# Reshaping a nanobody against a Microviridae Hedgehog-domain protein

The starting design is a 123-residue nanobody whose three binding loops, CDR1, CDR2 and CDR3, sit against a largely helical patch of its target. That target is a Hedgehog N-terminal signalling domain-containing protein from unclassified Microviridae, possibly just one domain of it. All structures here are computed, so every effect on binding is a prediction, not a measurement.

Target: MYTVQFKDGVPTNTLENVMRMYMYILSYIHFTIFNKYMVITSTTDGKHGRNSLHYKGLAIDIRTKDKSAMQVNQFVNFVKFHFDKTLDVVLEKDHIHVEYDPK

Starting nanobody: QVQLQESGGGLVQAGGSLRLSCAASERLTRLFGIGWFRQAPGREREFLAQINLLNGRTYYAESVKDRTTISRDNAKNTVYLEMNNLNADDTGIYFCAARVFPPGSPEGGYDYWGQGTQVTVSS

This is the structural model for those sequences.
């Protein structure tokens, strides 16, 4: 299991268990692709839409700076393909947003 | 669903080489890894080699690492196994297998298997 890092000030213990499980799975894939530890830039903190799954402990934002666009797209496409029934993944300007929203 | 098709088997003389192909129905970039296994008559299936398709790293069983190479061609959706200096103990059915999720080890967690291709080593 690879270490997950949190940006300073990000709550570390507010995730629901299912999202925490996915966070660890994602961290393994992340390290495999990037050879870098996954850095979480948001959990339940920050300013999001009113019904955001962030506030429910069901979403995380993953840092993308210092990573190649090609490998970021590889990560996003891999996760989308394999977790299409349970996770929604959105690549945004400075992070990857991942939320647990089973279909 | 991932379909895998091995090819390149057949009769090979001792001291010779084999080059097997594993064609995948899915883009290799959507798979975590592809491994090669073999099964000799009356024996259990044996792990030979694995390539991690996300980063290109390879892992080999100790018994074959000095004469075996696993490689890939993403454009052809194909993974290759090359093995040199063959002997009678290399006779068997060779399988490729794919994993779509991260495993605990290179030797386990394969989700999809090919039908296998026969390799027979003669003296």
């Amino acid at each position: 299991m690879y270490t997950v890092q949190f940006k300073d000030g990000v709550p570390t213990n507010t995730l629901e268990n299912v999202m925490r499980m996915y966070m660890y799975i994602l961290s393994y894939i992340h390290f495999t692709i990037f050879n870098k530890y996954m850095v979480i830039t948001s959990t339940t903190d920050g300013k999001h839409g009113r019904n955001s799954l962030h506030y429910k402990g069901l979403a995380i934002d993953i840092r993308t700076k210092d990573k190649s666009a090609m490998q970021v797209n590889q990560f996003v496409n891999f996760v989308k393909f394999h977790f299409d029934k349970t996770l929604d993944v959105v690549l945004e300007k400075d992070h990857i947003h991942v939320e647990y929203d089973p279909k | 669903q991932v379909q895998l098709q091995e090819s390149g088997g057949g009769l090979v003389q001792a001291g010779g080489s084999l080059r097997l192909s594993c064609a995948a129905s899915e883009r290799l970039t959507r798979l975590f890894g592809i491994g090669w296994f073999r099964q000799a008559p009356g024996r259990e299936r044996e792990f030979l080699a694995q390539i991690n398709l996300l980063n290109g790293r390879t892992y080999y069983a100790e018994s074959v690492k000095d004469r075996t190479t696993i490689s890939r061609d993403n454009a052809k959706n194909t993974v290759y196994l090359e093995m040199n200096n063959l002997n009678a103990d290399d006779t068997g059915i060779y399988f490729c297998a794919a994993r779509v999720f991260p495993p605990g080890s290179p030797e386990g967690g394969y989700d999809y298997w090919g039908q296998g291709t026969q390799v027979t080593v003669s003296s």

Residues are numbered sequentially along each chain, without an antibody numbering scheme. In CDR1, Glu26 and Arg30 lie against target Phe81, the backbone of Arg30 hydrogen-bonds to target His82, and Phe32 meets target Tyr28, Thr32 and Phe78. In CDR2, Leu54 nestles among target Thr32, Ile33 and Phe78, with Asn55 also at Thr32. In CDR3, Val100 touches target His82, Phe101 touches target Phe83, and Pro102 and Pro103 sit by target Tyr28.

Each variant is built from the best design so far, called the reference, and compared with it. Replacements are always in the nanobody.

1. Problem: What does p.Leu31Ile do in CDR1? Solution: It gives a predicted gain and becomes the reference. Leucine and isoleucine both only graze target Phe78, and two contacts elsewhere fade: Val100 with target His82, and Pro102 with target Tyr28. The contacts do not explain the gain, though branching nearer the backbone may suit the loop's shape.

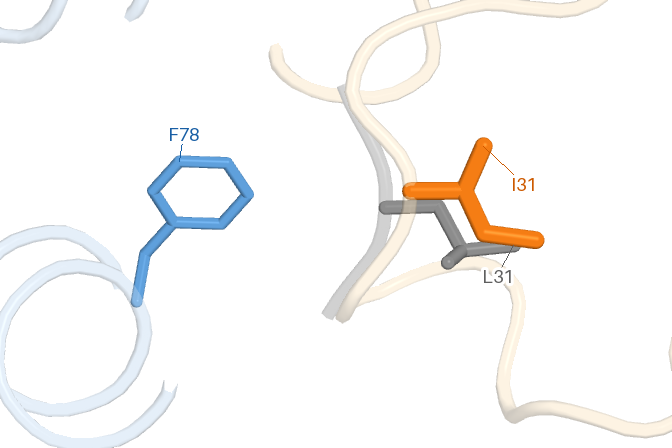
The p.Leu31Ile replacement beside target Phe78, with the old side chain gray, the new one orange and target residues blue. Only one of the repeated predictions is pictured each time, with dashes for its possible hydrogen bonds; only those that persist from model to model count as bonds in the text.

2. Problem: How does p.Arg30Leu, also in CDR1, compare? Solution: Predicted binding is essentially unchanged, so the reference stays. Leucine keeps arginine's contact with target Phe81 and its backbone hydrogen bond to target His82, and adds target Asn77. Glu26, Val100 and Pro102 also gain contacts, to no net benefit. The positive charge at position 30 appears dispensable.

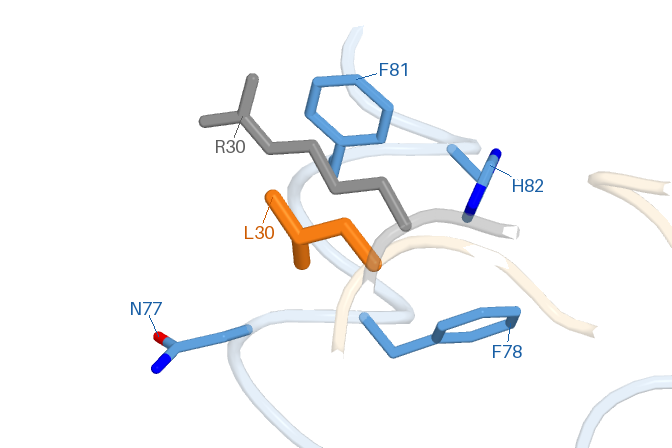
The p.Arg30Leu replacement with target Asn77, Phe78, Phe81 and His82.

3. Problem: What follows from an aromatic ring in CDR1, with p.Ile31Phe? Solution: A large predicted loss follows, and Ile31 stays. Isoleucine brushes target Phe78, whereas the variant cannot be placed reliably on the target. The ring may be too bulky for this part of the loop.

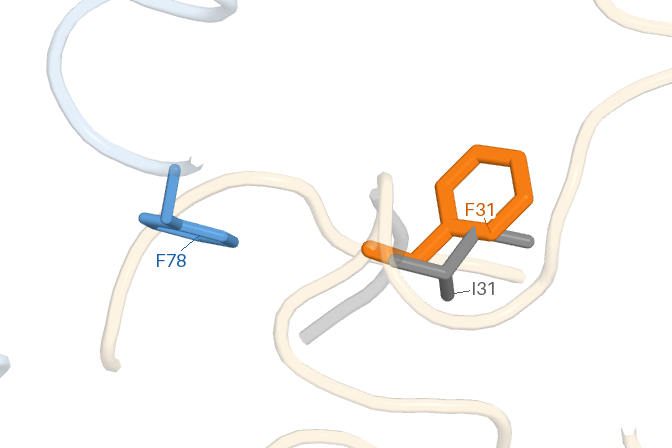
The p.Ile31Phe replacement near target Phe78.

4. Problem: How does CDR3 respond to p.Val100Trp? Solution: The variant is expected to be a stronger binder and takes over as the reference. Valine hardly reaches target Phe78 and His82, while tryptophan rests against target Phe81 and His82. Phe32 also settles onto target Phe78, and Pro102 onto target Tyr28. The broad indole ring plausibly covers aromatic surface that valine is too short to reach.

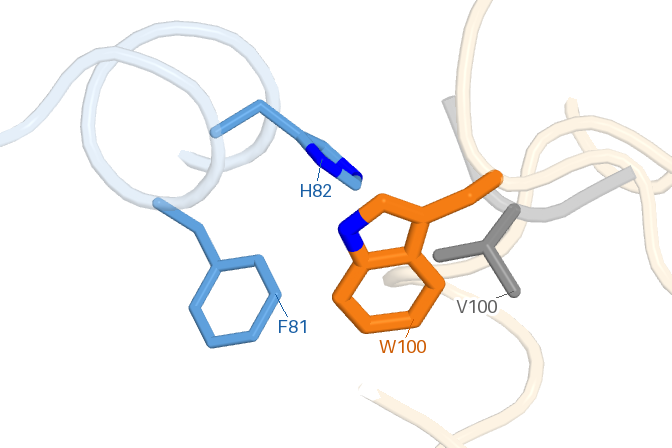
The p.Val100Trp replacement with target Phe81 and His82.

5. Problem: What does p.Arg30Leu do with Trp100 in place? Solution: It makes no appreciable difference to predicted binding and is not kept. Leucine preserves the contact with target Phe81 and the backbone bond to target His82, a bond that needs no particular side chain. Glu26 gains contact with target Phe81, while Phe32 loses target Phe78.

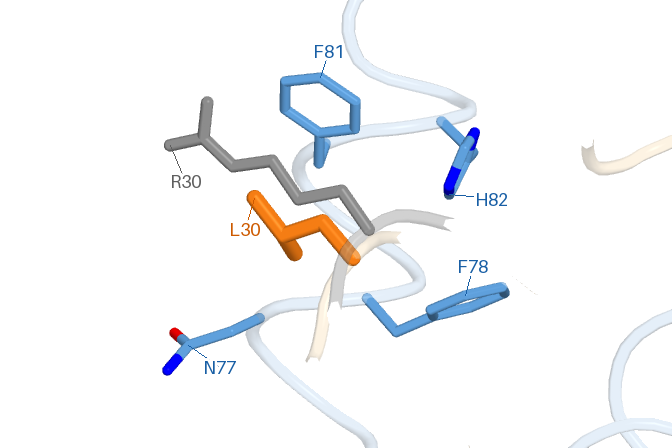
The p.Arg30Leu replacement among target Asn77, Phe78, Phe81 and His82.

6. Problem: What comes of p.Thr29Met + p.Leu54Trp, spanning CDR1 and CDR2? Solution: The pair is predicted to diminish binding sharply and is dropped. In the reference, Thr29 skims target Phe78, while Leu54 fits against target Thr32, Ile33 and Phe78 and bonds through its backbone to target Gln74. The variant has no dependable bound arrangement. Tryptophan may crowd leucine's site, but the two replacements cannot be judged separately.

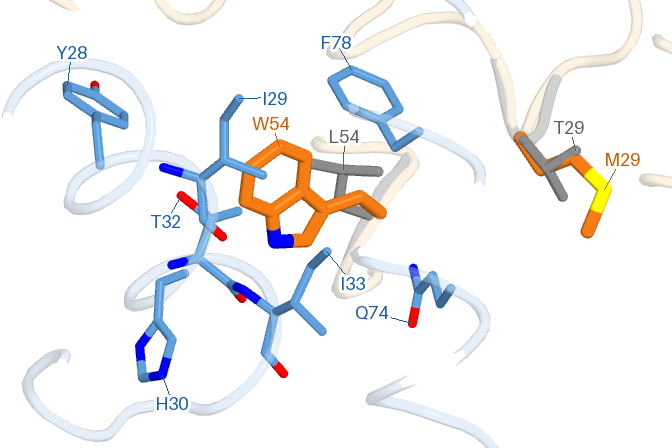
The p.Thr29Met + p.Leu54Trp variant laid onto the reference's pose, with target residues including Thr32, Ile33, Gln74 and Phe78.

7. Problem: How does p.Asn55Asp fare in CDR2? Solution: It is expected to be a much weaker binder, so Asn55 remains. Asparagine touches target Thr32 and hydrogen-bonds to its backbone, whereas aspartate leaves the docking uncertain. Aspartate has nearly the same shape but is negatively charged and lacks the amide NH2, which probably donates that bond to a backbone carbonyl.

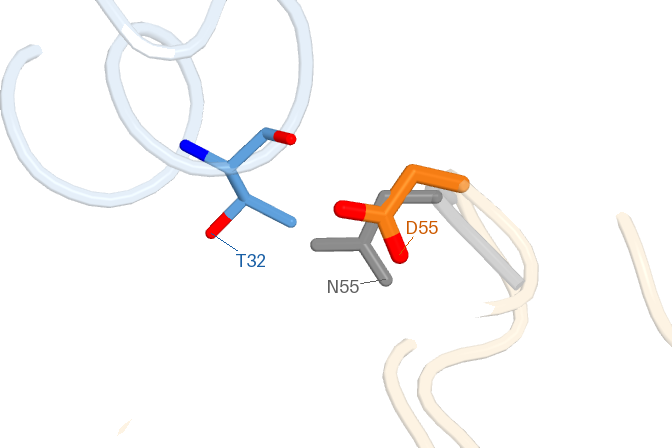
The p.Asn55Asp replacement next to target Thr32.

8. Problem: What happens with a different ring in CDR3, p.Trp100His? Solution: The predicted loss is large, and tryptophan stays. Trp100 spans target Phe81 and His82, but no convincing complex emerges with histidine. Its smaller, more polar ring probably cannot supply the same nonpolar surface.

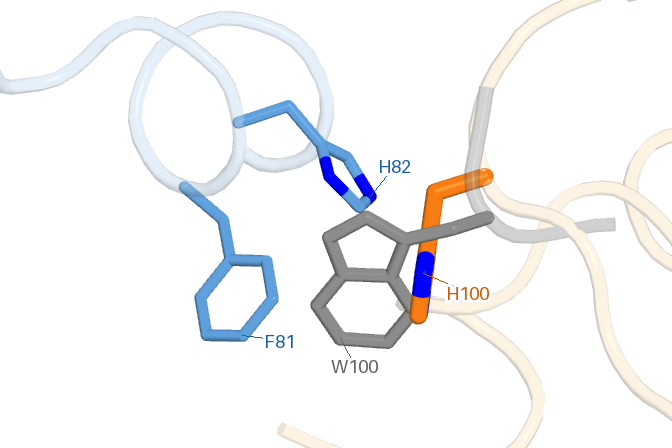
The p.Trp100His replacement beside target Phe81 and His82.

9. Problem: What is the effect of p.Glu26Tyr in CDR1? Solution: It is predicted to diminish binding and is set aside. Glutamate makes only glancing contact with target Phe81 in the reference, while tyrosine lies firmly against it. The added contact does not account for the loss, a reminder that bringing two rings together need not help.

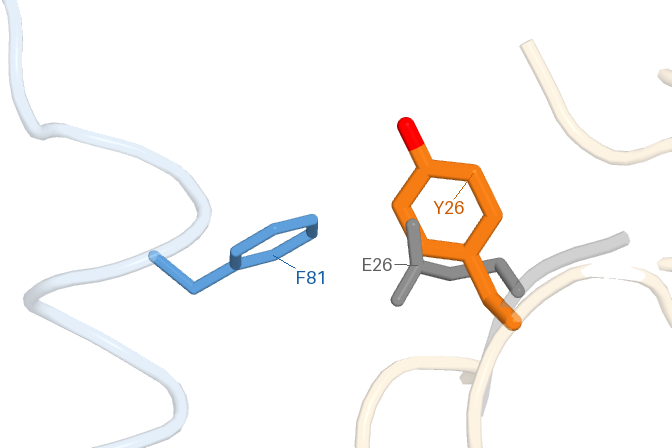
The p.Glu26Tyr replacement with target Phe81.

10. Problem: How do the CDR1 neighbours p.Arg30Ile + p.Ile31Thr perform together? Solution: They bring a steep predicted loss, and neither is kept. Arg30 normally engages target Phe81 and His82, and Ile31 brushes target Phe78, but the variant's position on the target is unresolved. Branching near the backbone at 30 or added polarity at 31 could disturb the loop, and neither is tested alone.

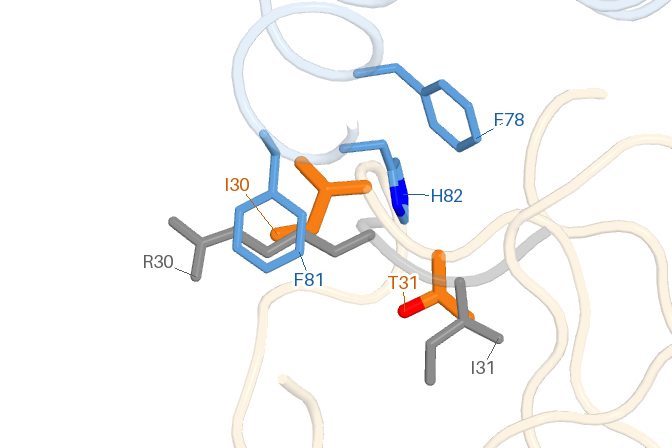
The p.Arg30Ile + p.Ile31Thr replacements near target Phe78, Phe81 and His82.

11. Problem: What does an aliphatic side chain do in CDR3, with p.Trp100Ile? Solution: This variant is expected to be a far weaker binder, leaving the reference in place. Isoleucine retains tryptophan's contact with target His82 but loses target Phe81. Hydrophobicity alone seems insufficient without the reach to cover both rings.

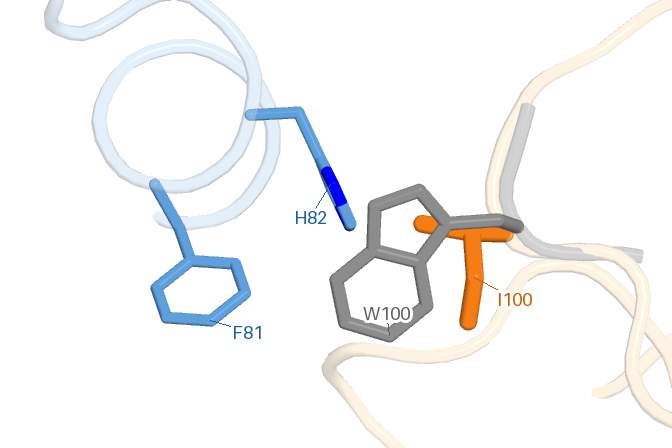
The p.Trp100Ile replacement with target Phe81 and His82.

12. Problem: Where does p.Leu54Phe in CDR2 lead? Solution: It leads to a large predicted loss and is discarded. Leucine's fit among target Thr32, Ile33 and Phe78 gives way to an uncertain binding mode. Phenylalanine is also nonpolar, so its larger, flatter shape is the likely difficulty.

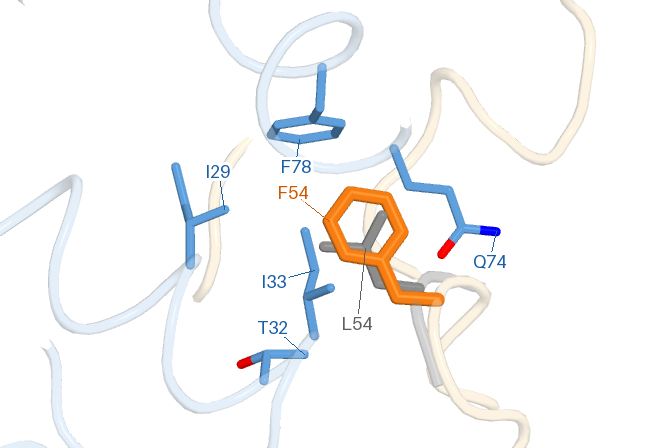
The p.Leu54Phe replacement amid target Ile29, Thr32, Ile33, Gln74 and Phe78.

13. Problem: And what about p.Leu54Thr at the same position? Solution: This is also predicted to diminish binding greatly, so Leu54 stays. No trustworthy placement is found for the variant. Threonine is shorter and carries a hydroxyl, so it probably underfills the mostly nonpolar site that leucine occupies by target Ile33 and Phe78.

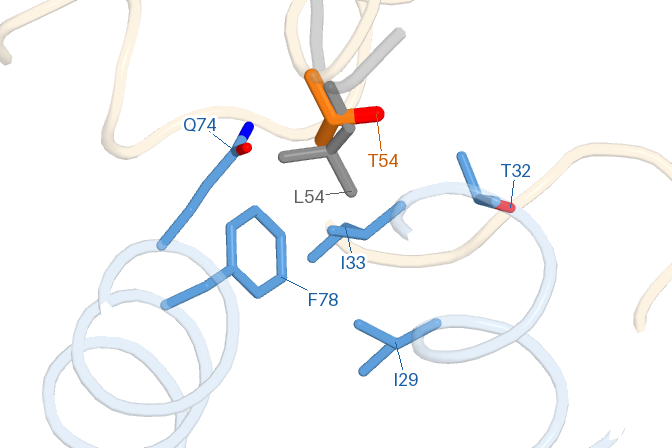
The p.Leu54Thr replacement amid target Ile29, Thr32, Ile33, Gln74 and Phe78.

14. Problem: What do p.Phe101Arg + p.Gly104Pro do in CDR3? Solution: Together they are predicted to boost binding greatly, and both enter the reference. Phenylalanine touches target Phe83, while arginine lies along both His82 and Phe83 and hydrogen-bonds to the target backbone at His82. Neither glycine nor proline at 104 holds a lasting target contact, but neighbouring Pro103 now meets target Ile25. Arginine's reach and a loop stiffened by proline could both contribute, and their shares are unknown.

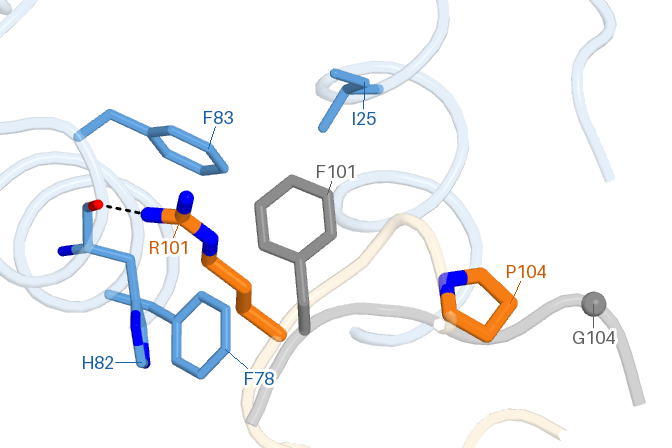
The p.Phe101Arg + p.Gly104Pro replacements with target Ile25, Phe78, His82 and Phe83.

15. Problem: How does CDR1 take p.Glu26Trp + p.Ile31Met? Solution: The result is a heavy predicted loss, and the pair is dropped. Trp26 presses against target Phe81 and His82, where glutamate only skims Phe81, and Met31 grazes target Phe78 as isoleucine does. Trp100 trades target Phe81 for Phe83, Arg101 loses its hydrogen bond, and Asn55 loses its close fit against target Thr32. The two tryptophans may compete for one surface, though methionine could also be responsible.

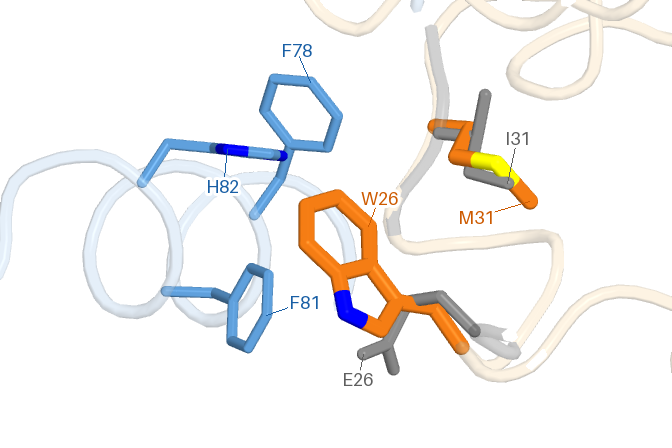
The p.Glu26Trp + p.Ile31Met replacements with target Phe78, Phe81 and His82.

16. Problem: What does exchanging basic residues in CDR3, p.Arg101Lys, change? Solution: Predicted binding stays about level, and arginine is retained. Lysine still lies along target His82 and Phe83 but lacks the hydrogen bond to the His82 backbone. That bond therefore seems optional, and the length or positive charge the two residues share may matter more.

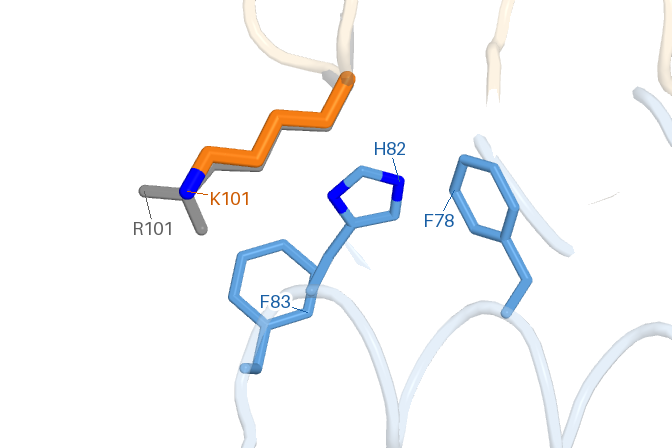
The p.Arg101Lys replacement near target Phe78, His82 and Phe83.

17. Problem: How does p.Trp100Thr fare in the current CDR3? Solution: It is expected to be a much weaker binder and is not adopted. With threonine replacing the ring that covers target Phe81 and His82, the complex cannot be modelled with confidence. Like valine, histidine and isoleucine, threonine probably offers too little surface here.

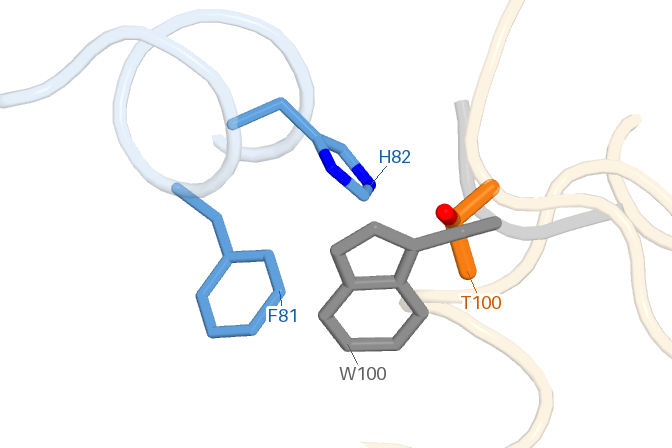
The p.Trp100Thr replacement beside target Phe81 and His82.

18. Problem: What results from p.Thr29Ala + p.Arg30Met in CDR1? Solution: The pair yields a predicted gain and becomes the reference. Alanine, like threonine, only brushes target Phe78. Methionine keeps arginine's contact with target Phe81 and backbone bond to target His82 and adds target Asn77, while Glu26 closes on target Phe81. Its flexible, nonpolar chain may suit that surface. However, Leu30 makes similar contacts in variant 2 without a gain, so alanine may contribute too.

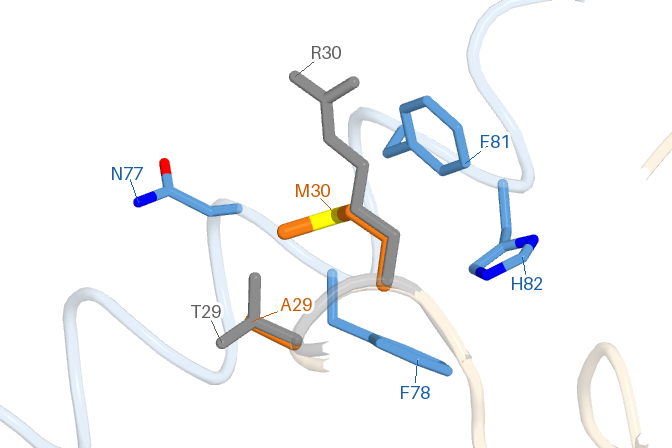
The p.Thr29Ala + p.Arg30Met replacements with target Asn77, Phe78, Phe81 and His82.

19. Problem: What happens with p.Arg27Gln + p.Leu54Ile, in CDR1 and CDR2? Solution: They are predicted to diminish binding substantially, and neither is kept. Gln27 loses arginine's faint contact with target Phe81. Ile54 retains leucine's contacts with target Thr32, Ile33 and Phe78 and its backbone bond to target Gln74. Such small contact changes do not explain the loss, which could come from either replacement.

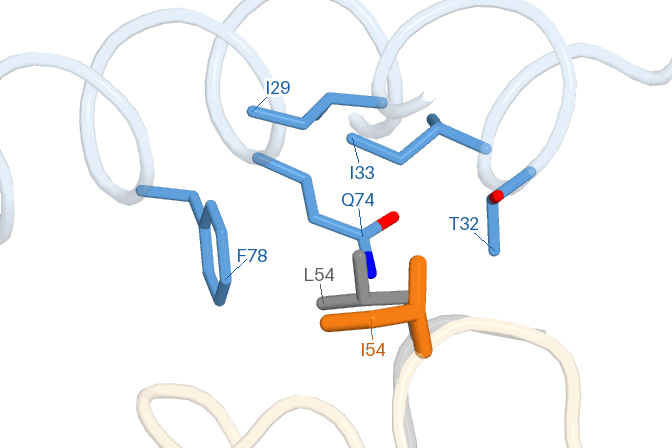
The p.Leu54Ile replacement amid target Ile29, Thr32, Ile33, Gln74 and Phe78.

The best design overall is variant 18, which carries p.Thr29Ala + p.Arg30Met + p.Leu31Ile + p.Val100Trp + p.Phe101Arg + p.Gly104Pro. It is expected to be a much stronger binder than the starting design, and its interface is modelled with confidence. That model also shows Arg57 hydrogen-bonding to target Asn35, and the Trp100 backbone to target His82.

Final nanobody: QVQLQESGGGLVQAGGSLRLSCAASERLAMIFGIGWFRQAPGREREFLAQINLLNGRTYYAESVKDRTTISRDNAKNTVYLEMNNLNADDTGIYFCAARWRPPPSPEGGYDYWGQGTQVTVSS

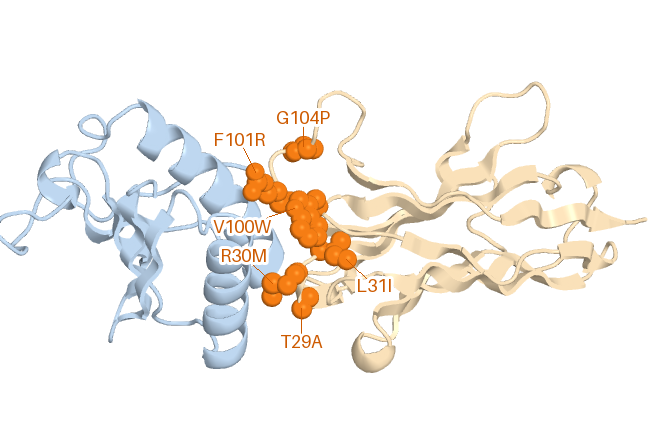
The final complex, with the target pale blue, the nanobody pale orange and the side chains that differ from the start as orange spheres.

For this target, the predictions favor close coverage of its Phe81, His82 and Phe83. That means tryptophan at nanobody position 100 and a long basic residue, arginine or lysine, at 101, both tested alongside Pro104. Position 30 accepts arginine or leucine against target Phe81, and does best as methionine paired with Ala29. Isoleucine is preferred at 31, despite its slight contact.

Around target Thr32, Ile33 and Phe78, the predictions favor leucine at nanobody position 54 and the neutral amide of asparagine at 55. Phe32, Pro102 and Pro103 complete the coverage of the target's helices, though they are never varied. The changes to avoid are a smaller side chain at 100, a bulky ring or a small polar residue at 54, aspartate at 55, and aromatic residues at 26 or 31, even where a new ring adds contact.